# Designing a minibinder against a Phycisphaerae sigma factor

The binder covered a largely helical surface on a sigma-70 family RNA polymerase sigma factor from Phycisphaerae. This surface combined nonpolar side chains with charged and polar ones and extended onto neighboring loops.

Target sequence: MEFERFSSEVDLRRRRDSDFVDRLIRRADWLQGQDRELVLAMFDRSMSAAAISRMTGIPARQIRKRLRQLVTRLNDPRVAYVVAHHNSWNPTMKAIGQELFVHGRTMREVCQDLGLSLHCVRKNRDAIEAMALAQQHRARPSRTWRRTERGGA

Starting binder, 65 residues: SEKEIKKELKKIFKELYKKLKKKKNVNKKYKEKVLKLIKEVVENPEKFSVEEMNSYVRLIRAFYF

Predicted complex (target, then binder):
């Protein structure tokens, strides 16, 4: 059932936790204001959610919820793609990519803030997602068992 | 020195207290909790490390200013 449960998983998590933390600290620069400070407080300064709660007055459950959302976003390859490429895009696509992916705004908020139609925002979002997905496939390590000769067409 | 750094931080906390007390459009319950904690830091600075005091300043500024 479990092959190397505790010793192996603890070692892998400890190594991944170090690389994981370093990545989050670096990517905190993509964020601004409260969100940036939350990530740095938790991961650069090793503060618990309870400690952050005491120092901000905000309930710890809300601190944990926001941090989970931020960690998910900072590890989203679409967000990394936007950060890496947005300066090469036309102004509309650049703005849409920043608001939707980096800042985590809803489609409705982006339409309202940028004065754009839902069609325009959706079209640009889909284009960005397609480009990000294509890059992920080019960057993936090649694996024999995944050498997909799919019989389907 | 640590004493000199804490003396400067204490001035910063006193300023934050004054500004936060006047701050409107914030959650009053959260604000009152932070004001109480600022008072504790100002009145008992030896109970807090410099690192803790710096973190507190950064968090208060980011969330309220």
């Amino acid at each position: 059932m479990e092959f190397e449960r505790f010793s192996s998983e603890v070692d892998l998590r400890r190594r991944r936790d170090s690389d994981f933390v370093d990545r989050l600290i670096r990517r905190a620069d993509w964020l601004q204001g409260q969100d940036r400070e939350l990530v740095l407080a938790m991961f650069d300064r090793s503060m618990s959610a309870a400690a952050i709660s005491r120092m901000t007055g905000i309930p710890a459950r809300q601190i944990r919820k926001r941090l989970r959302q931020l960690v998910t976003r900072l590890n989203d390859p679409r967000v990394a793609y936007v950060v890496a490429h947005h300066n090469s895009w036309n102004p509309t696509m650049k703005a849409i990519g920043q608001e939707l992916f980096v800042h985590g705004r809803t489609m409705r908020e982006v339409c309202q803030d940028l004065g754009l139609s839902l069609h325009c925002v959706r079209k640009n979002r889909d284009a960005i997602e397609a480009m990000a997905l294509a890059q992920q496939h080019r960057a993936r390590p090649s694996r024999t068992w995944r050498r997909t000769e799919r019989g389907g067409a | 020195s640590e004493k000199e750094i804490k003396k400067e931080l204490k001035k910063i906390f006193k300023e934050l207290y004054k500004k936060l007390k006047k701050k409107k459009n914030v959650n009053k319950k959260y604000k009152e909790k932070v004001l109480k904690l600022i008072k504790e830091v100002v009145e008992n600075p030896e109970k807090f490390s410099v690192e803790e005091m710096n973190s507190y300043v950064r968090l208060i500024r980011a969330f309220y200013f």

The binder's second helix lay along target residues R54 to Q62, while its third faced a patch running from Q34 to I58. Each candidate was made from, and compared with, the best design so far, called the reference. All structures and changes in binding were computed, not measured.

## 1. L59R

The L59R variant was predicted to bind far less strongly than the reference. Binder L59, in the third helix, had nestled among target E37, A41, M47, I52, M55 and T56. With arginine, no reliable binding position emerged, probably because this mostly nonpolar site accommodated a charge poorly.

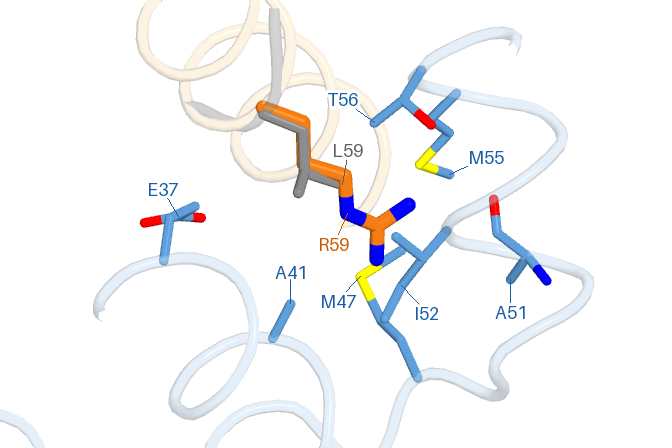
L59R overlaid on the reference pose near target A41, M47, I52 and M55, with the old side chain gray, the new one orange and target residues blue. The close-ups each come from a single predicted structure, whose polar contacts are dashed; the description keeps to bonds found in a majority of the models.

## 2. Y64T

Following Y64T, the binder was expected to bind much less tightly. Y64, near the binder's C-terminus, had rested against target T56 and hydrogen-bonded to its backbone. The variant could not be placed with confidence, suggesting that threonine was too small to replace the ring.

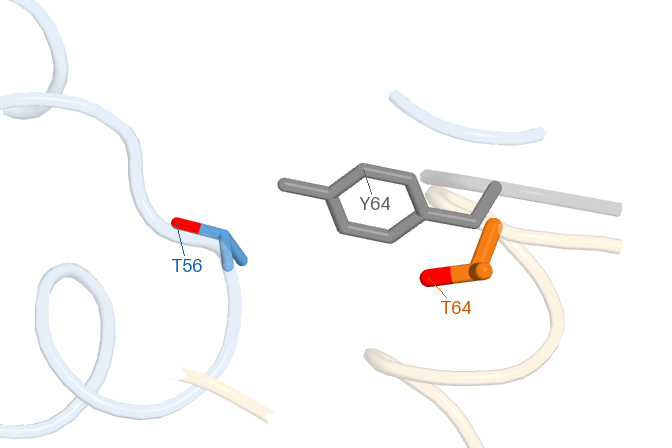
Y64T beside target T56.

## 3. L59S

With L59S, predicted binding was greatly diminished. Of the leucine's target neighbors, serine kept only M55. New contacts from binder R58 to target R45 and binder F63 to target E37 did not compensate. Avoiding charge was apparently insufficient: the site also seemed to need nonpolar bulk.

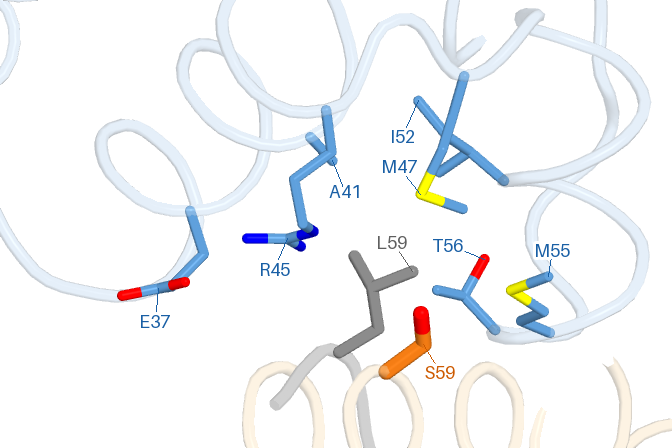
L59S among target A41, M47, I52 and M55.

## 4. R58F

The R58F variant appeared to bind less strongly in the model. Binder R58, in the third helix, had touched target E37 while lying near the like-charged target R45. Phenylalanine removed that charge and touched both, and binder S55 reached target M55. However, binder L59 lost target E37, I52 and T56, which may have outweighed those gains.

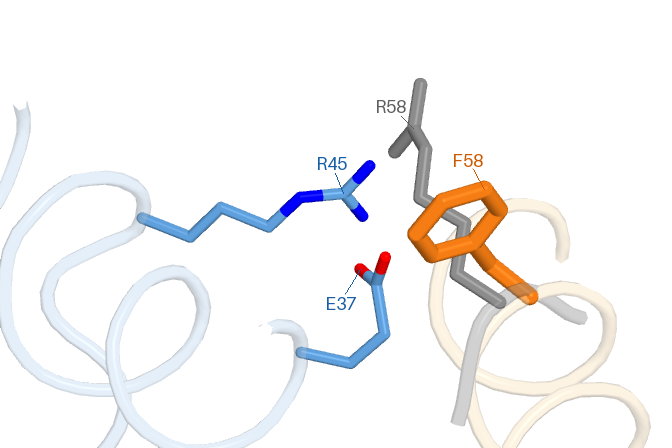
R58F with target E37 and R45.

## 5. Y30F+Y56K

After Y30F+Y56K, much looser binding was predicted. In the second helix, binder Y30 had covered target G57, I58 and P59 and hydrogen-bonded to Q62; in the third, binder Y56 had leaned on target M55. The variant had no dependable placement. Either the missing hydroxyl or the new charge beside methionine could have been responsible.

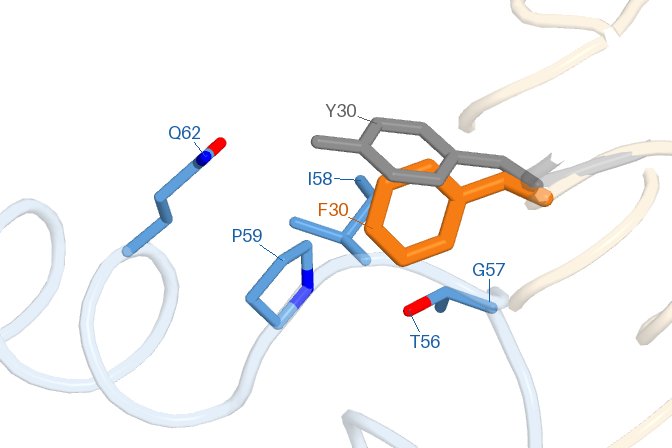
Y30F overlaid on the reference pose near target G57, I58, P59 and Q62.

## 6. S55G+A62L

For S55G+A62L, computed binding fell sharply. Both positions lay in the third helix, where binder S55 had hydrogen-bonded to target R45 and binder A62 had touched target E37. No convincing complex resulted. Glycine tends to destabilize helices and leucine may have crowded the interface, but their effects could not be separated.

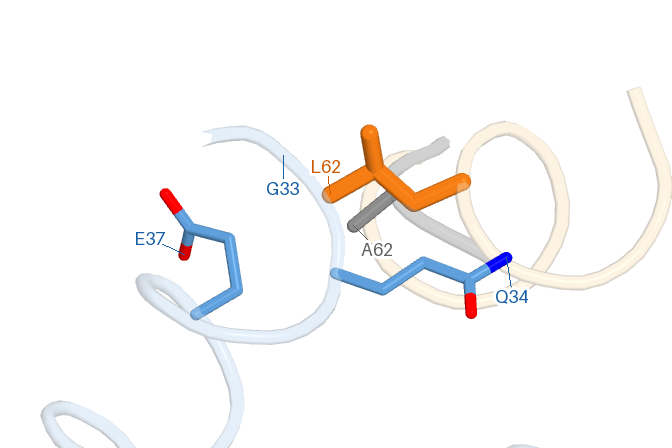
A62L near target G33, Q34 and E37.

## 7. Y30W+Y64F

The Y30W+Y64F variant was predicted to bind far more weakly. Binder Y30 had hydrogen-bonded to target Q62, and binder Y64 to the backbone of target T56. Both replacements were aromatic, yet the binder's position became uncertain. Ring shape or a hydroxyl may have mattered at either site.

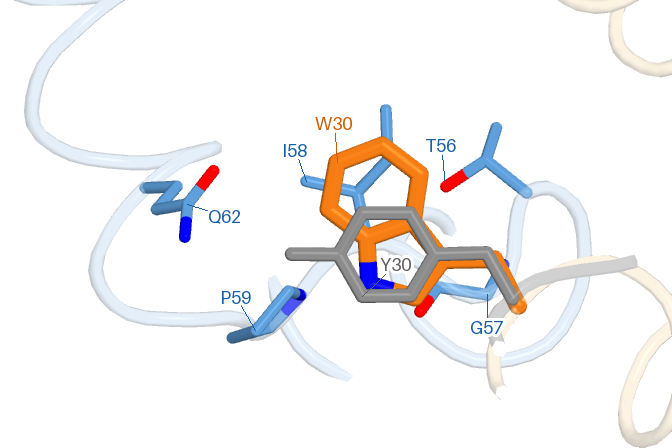
Y30W near target G57, I58, P59 and Q62.

## 8. K33L

Following K33L, the binder was expected to hold the target less tightly. Leucine touched target G57 from the second helix, just as lysine had, while binder L59 lost target E37 and I52. The local contact did not explain the decline, though a shift in the binder's seating might.

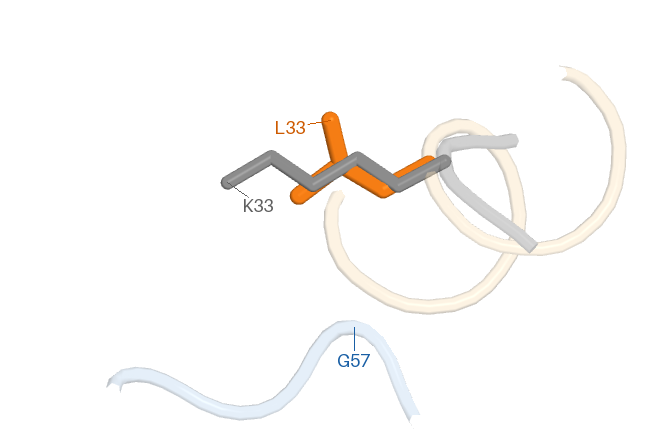
K33L beside target G57.

## 9. A62T+F63Y

With A62T+F63Y, modelled binding was diminished. Binder T62 kept target E37 and added Q34. Binder F63, late in the third helix, had touched target Q34, L38, T56 and I58; tyrosine lost L38. A hydroxyl may have suited this partly nonpolar site poorly, although threonine could also have contributed.

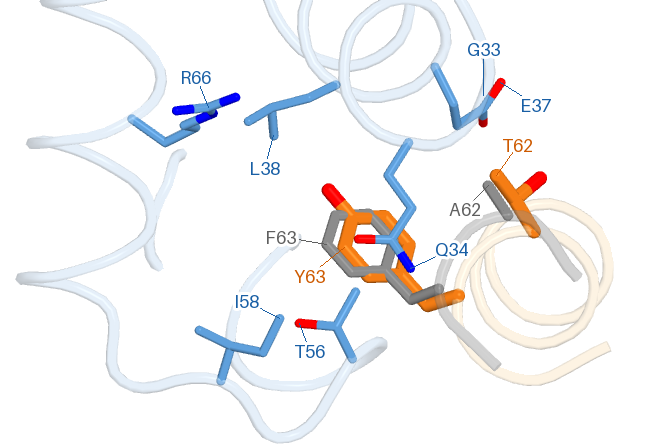
A62T+F63Y near target Q34, E37, L38, T56 and I58.

## 10. A62G+F63Y

The A62G+F63Y variant also seemed, by prediction, to bind less strongly. This time binder Y63 kept the phenylalanine's contacts and added hydrogen bonds to target Q34. Binder G62 only grazed target G33 and E37, and target R45 lost its hydrogen bond to binder S55 while gaining contact with binder R58. Extra hydrogen bonds thus guaranteed nothing, and neither swap could be blamed alone.

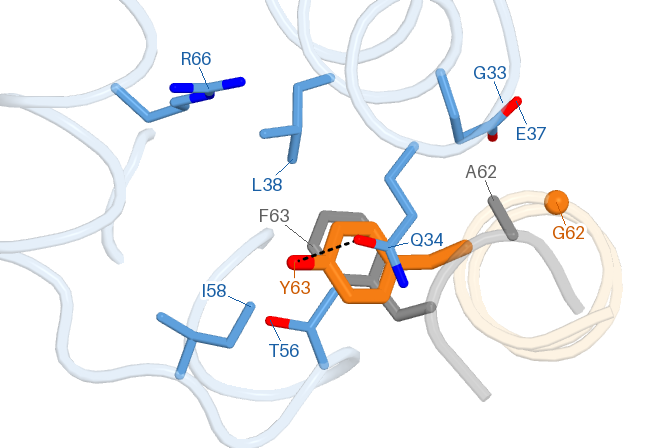
A62G+F63Y near target G33, Q34, E37, L38, T56 and I58.

## 11. R58Y

After R58Y, looser binding was expected. Unlike the arginine beside target E37 and R45, tyrosine made no lasting contact. Binder L59 again lost target E37, I52 and T56, as with R58F, suggesting that a ring here unsettled the neighboring leucine.

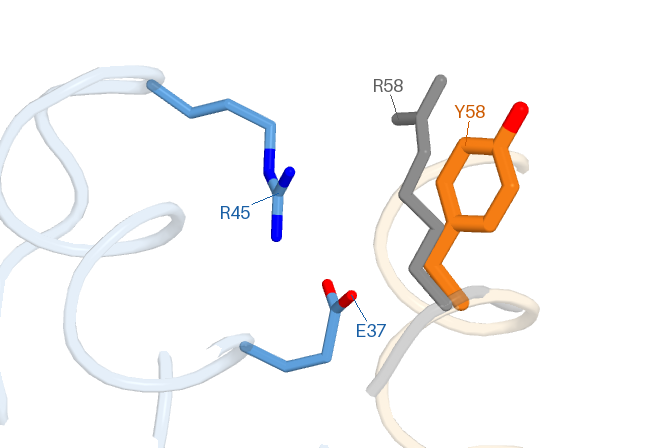
R58Y with target E37 and R45.

## 12. F63I+Y64S

For F63I+Y64S, predicted binding dropped steeply. The binder's adjacent rings had together covered target Q34, L38, T56 and I58. Without them no trustworthy arrangement was found, plausibly because smaller side chains left that surface unfilled. Given the Y64T result, the change at position 64 alone might have sufficed.

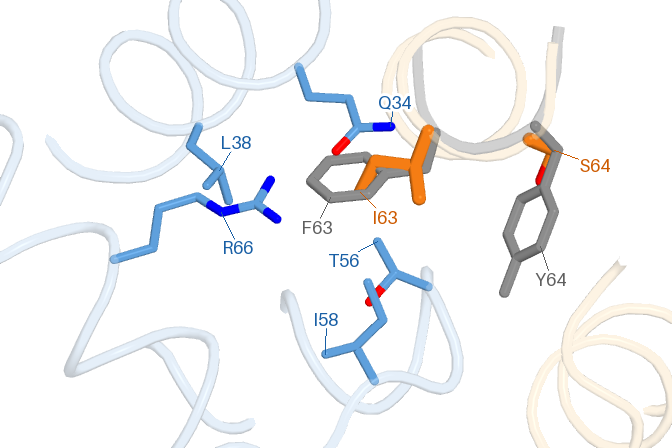
F63I+Y64S overlaid on the reference pose near target Q34, L38, T56 and I58.

## 13. Y64H

The Y64H variant was computed to bind far less strongly. Histidine preserved the hydrogen bond to the backbone of target T56 but lost the tyrosine's snug contact with that residue. The bond alone was apparently insufficient without the larger, less polar ring.

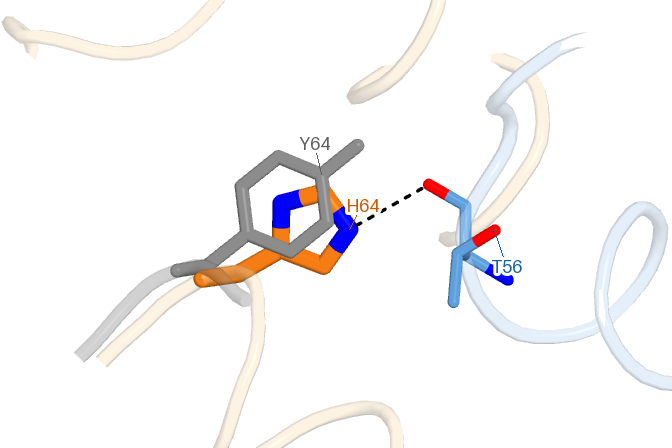
Y64H beside target T56.

## 14. Y30K

Following Y30K, the binder was predicted to bind less tightly. Lysine kept target G57 but gave up I58, P59 and the hydrogen bond to Q62, and binder K33 also lost target G57. Reduced loop coverage, the added positive charge, or both may have been responsible.

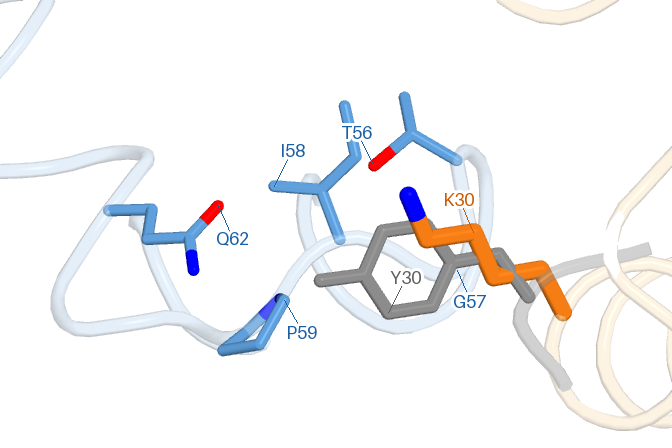
Y30K near target G57, I58, P59 and Q62.

## 15. K7E+S55N

With K7E+S55N, predicted binding was enhanced, and this candidate became the reference. Binder N55 retained serine's hydrogen bond to target R45 and also reached target M47. Position 7, in the binder's first helix, made no persistent contact before or after. Asparagine's reach offered one explanation, but the charge reversal could have helped indirectly.

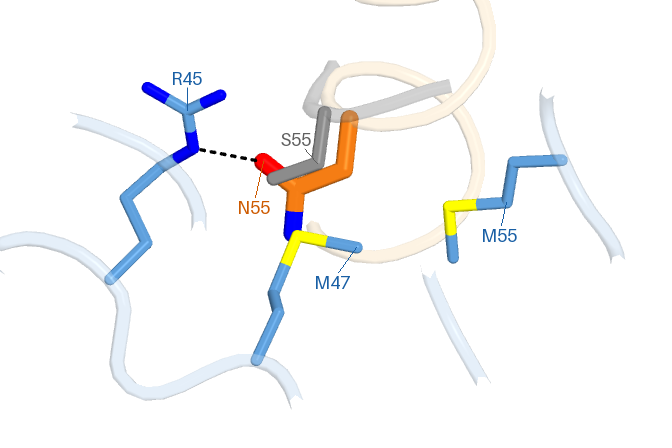
S55N with target R45, M47 and M55.

## 16. L37A

The L37A variant appeared to bind more strongly in the model and became the reference, carrying K7E+S55N forward. Binder L37, in the second helix, had by then touched only target M55; alanine touched R54 as well. The smaller side chain may have let the helix settle closer.

Elsewhere, binder Y56 gained target M47, binder N55 exchanged its hydrogen bond to target R45 for close contact, and binder L59 lost target E37 and M55.

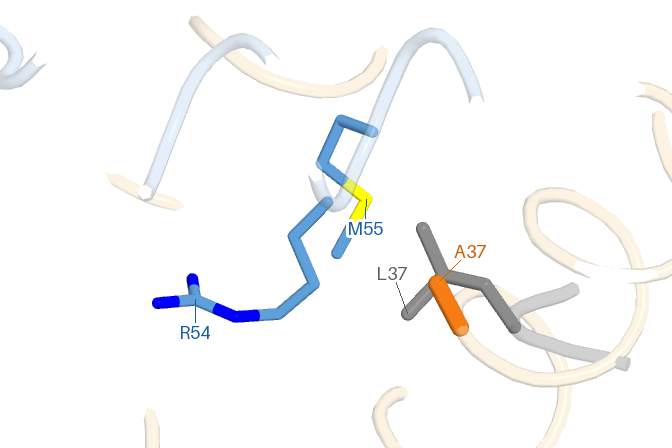
L37A beside target R54 and M55.

## 17. Y30N+Y56L

After Y30N+Y56L, weaker binding was expected. Binder N30 kept only target G57 from the tyrosine's contacts, and binder L56 kept target M55 but lost M47. Binder L59 regained target E37 and M55, while binder A37 lost target M55 and binder N55 lost target R45. Either smaller side chain could have loosened the fit.

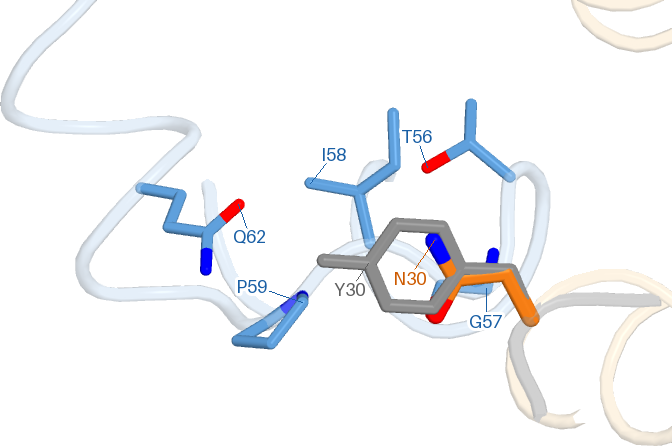
Y30N near target G57, I58, P59 and Q62.

## 18. Y30N+R58K

For Y30N+R58K, computed binding was roughly preserved, and the reference stayed unchanged. Binder N30 again touched only target G57, and binder K58, like arginine, put a positive charge near target R45. Unless lysine masked a loss, the ring at position 30 was dispensable here. That pointed tentatively to Y56L in the previous candidate and to charge in Y30K.

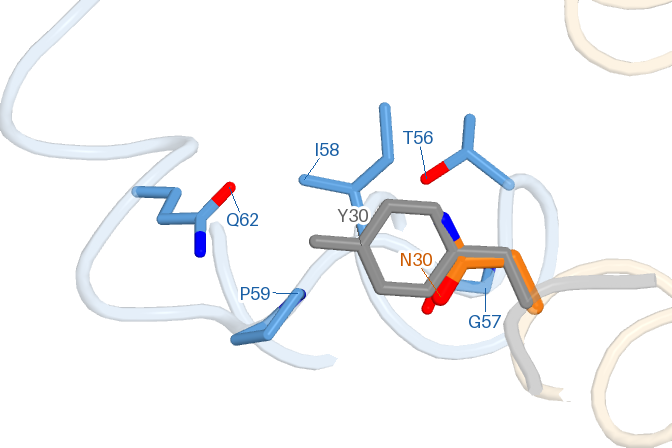
Y30N with target G57, I58, P59 and Q62.

## 19. L59K

The L59K variant was predicted to bind far less strongly. Binder L59 had sat against target M47, I52 and T56, whereas lysine left the complex poorly defined. As with arginine, placing a charge in this largely nonpolar site was probably costly.

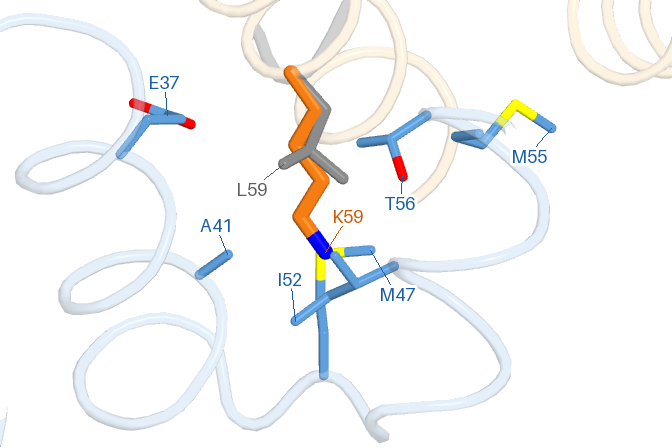
L59K overlaid on the reference pose near target M47, I52, M55 and T56.

## What the target wanted

The best design was candidate 16, carrying K7E+L37A+S55N. Its interface was modelled with confidence, and its predicted binding was far stronger than that of the starting binder.

Final sequence: SEKEIKEELKKIFKELYKKLKKKKNVNKKYKEKVLKAIKEVVENPEKFSVEEMNNYVRLIRAFYF

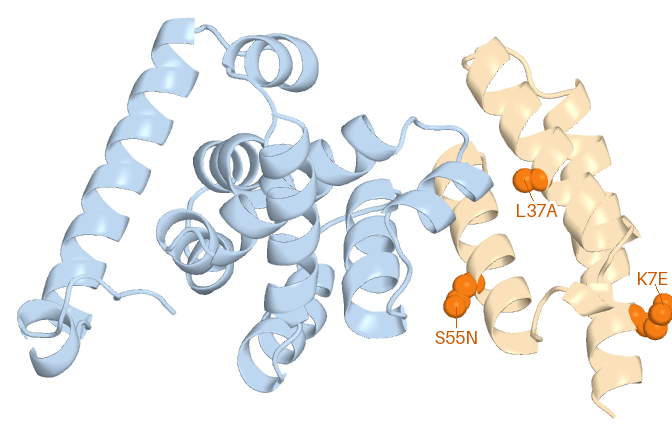
The whole final complex, with the target pale blue, the binder pale orange and side chains that differ from the start as orange spheres.

The predictions favored an interface carried by the binder's third helix, with nonpolar L59 against target M47, I52 and T56, and Y64 both covering target T56 and hydrogen-bonding to its backbone. With less certainty, since they changed only in paired swaps, they favored aromatic F63 against target L38 and I58, aromatic Y56 beside the target's methionines, and small A62 beside target E37.

Around that core, the models preferred a small side chain at binder position 37 and polar asparagine at 55, the latter together with K7E. A flexible, positive side chain was tolerated at binder position 58 despite target R45 nearby. Tyrosine at binder position 30 covered the target loop, although asparagine was tolerated alongside R58K.

The predictions argued against a positive charge or a small polar residue at binder position 59, smaller side chains at 64, aromatic rings at 58, lysine at 30 and leucine at 33.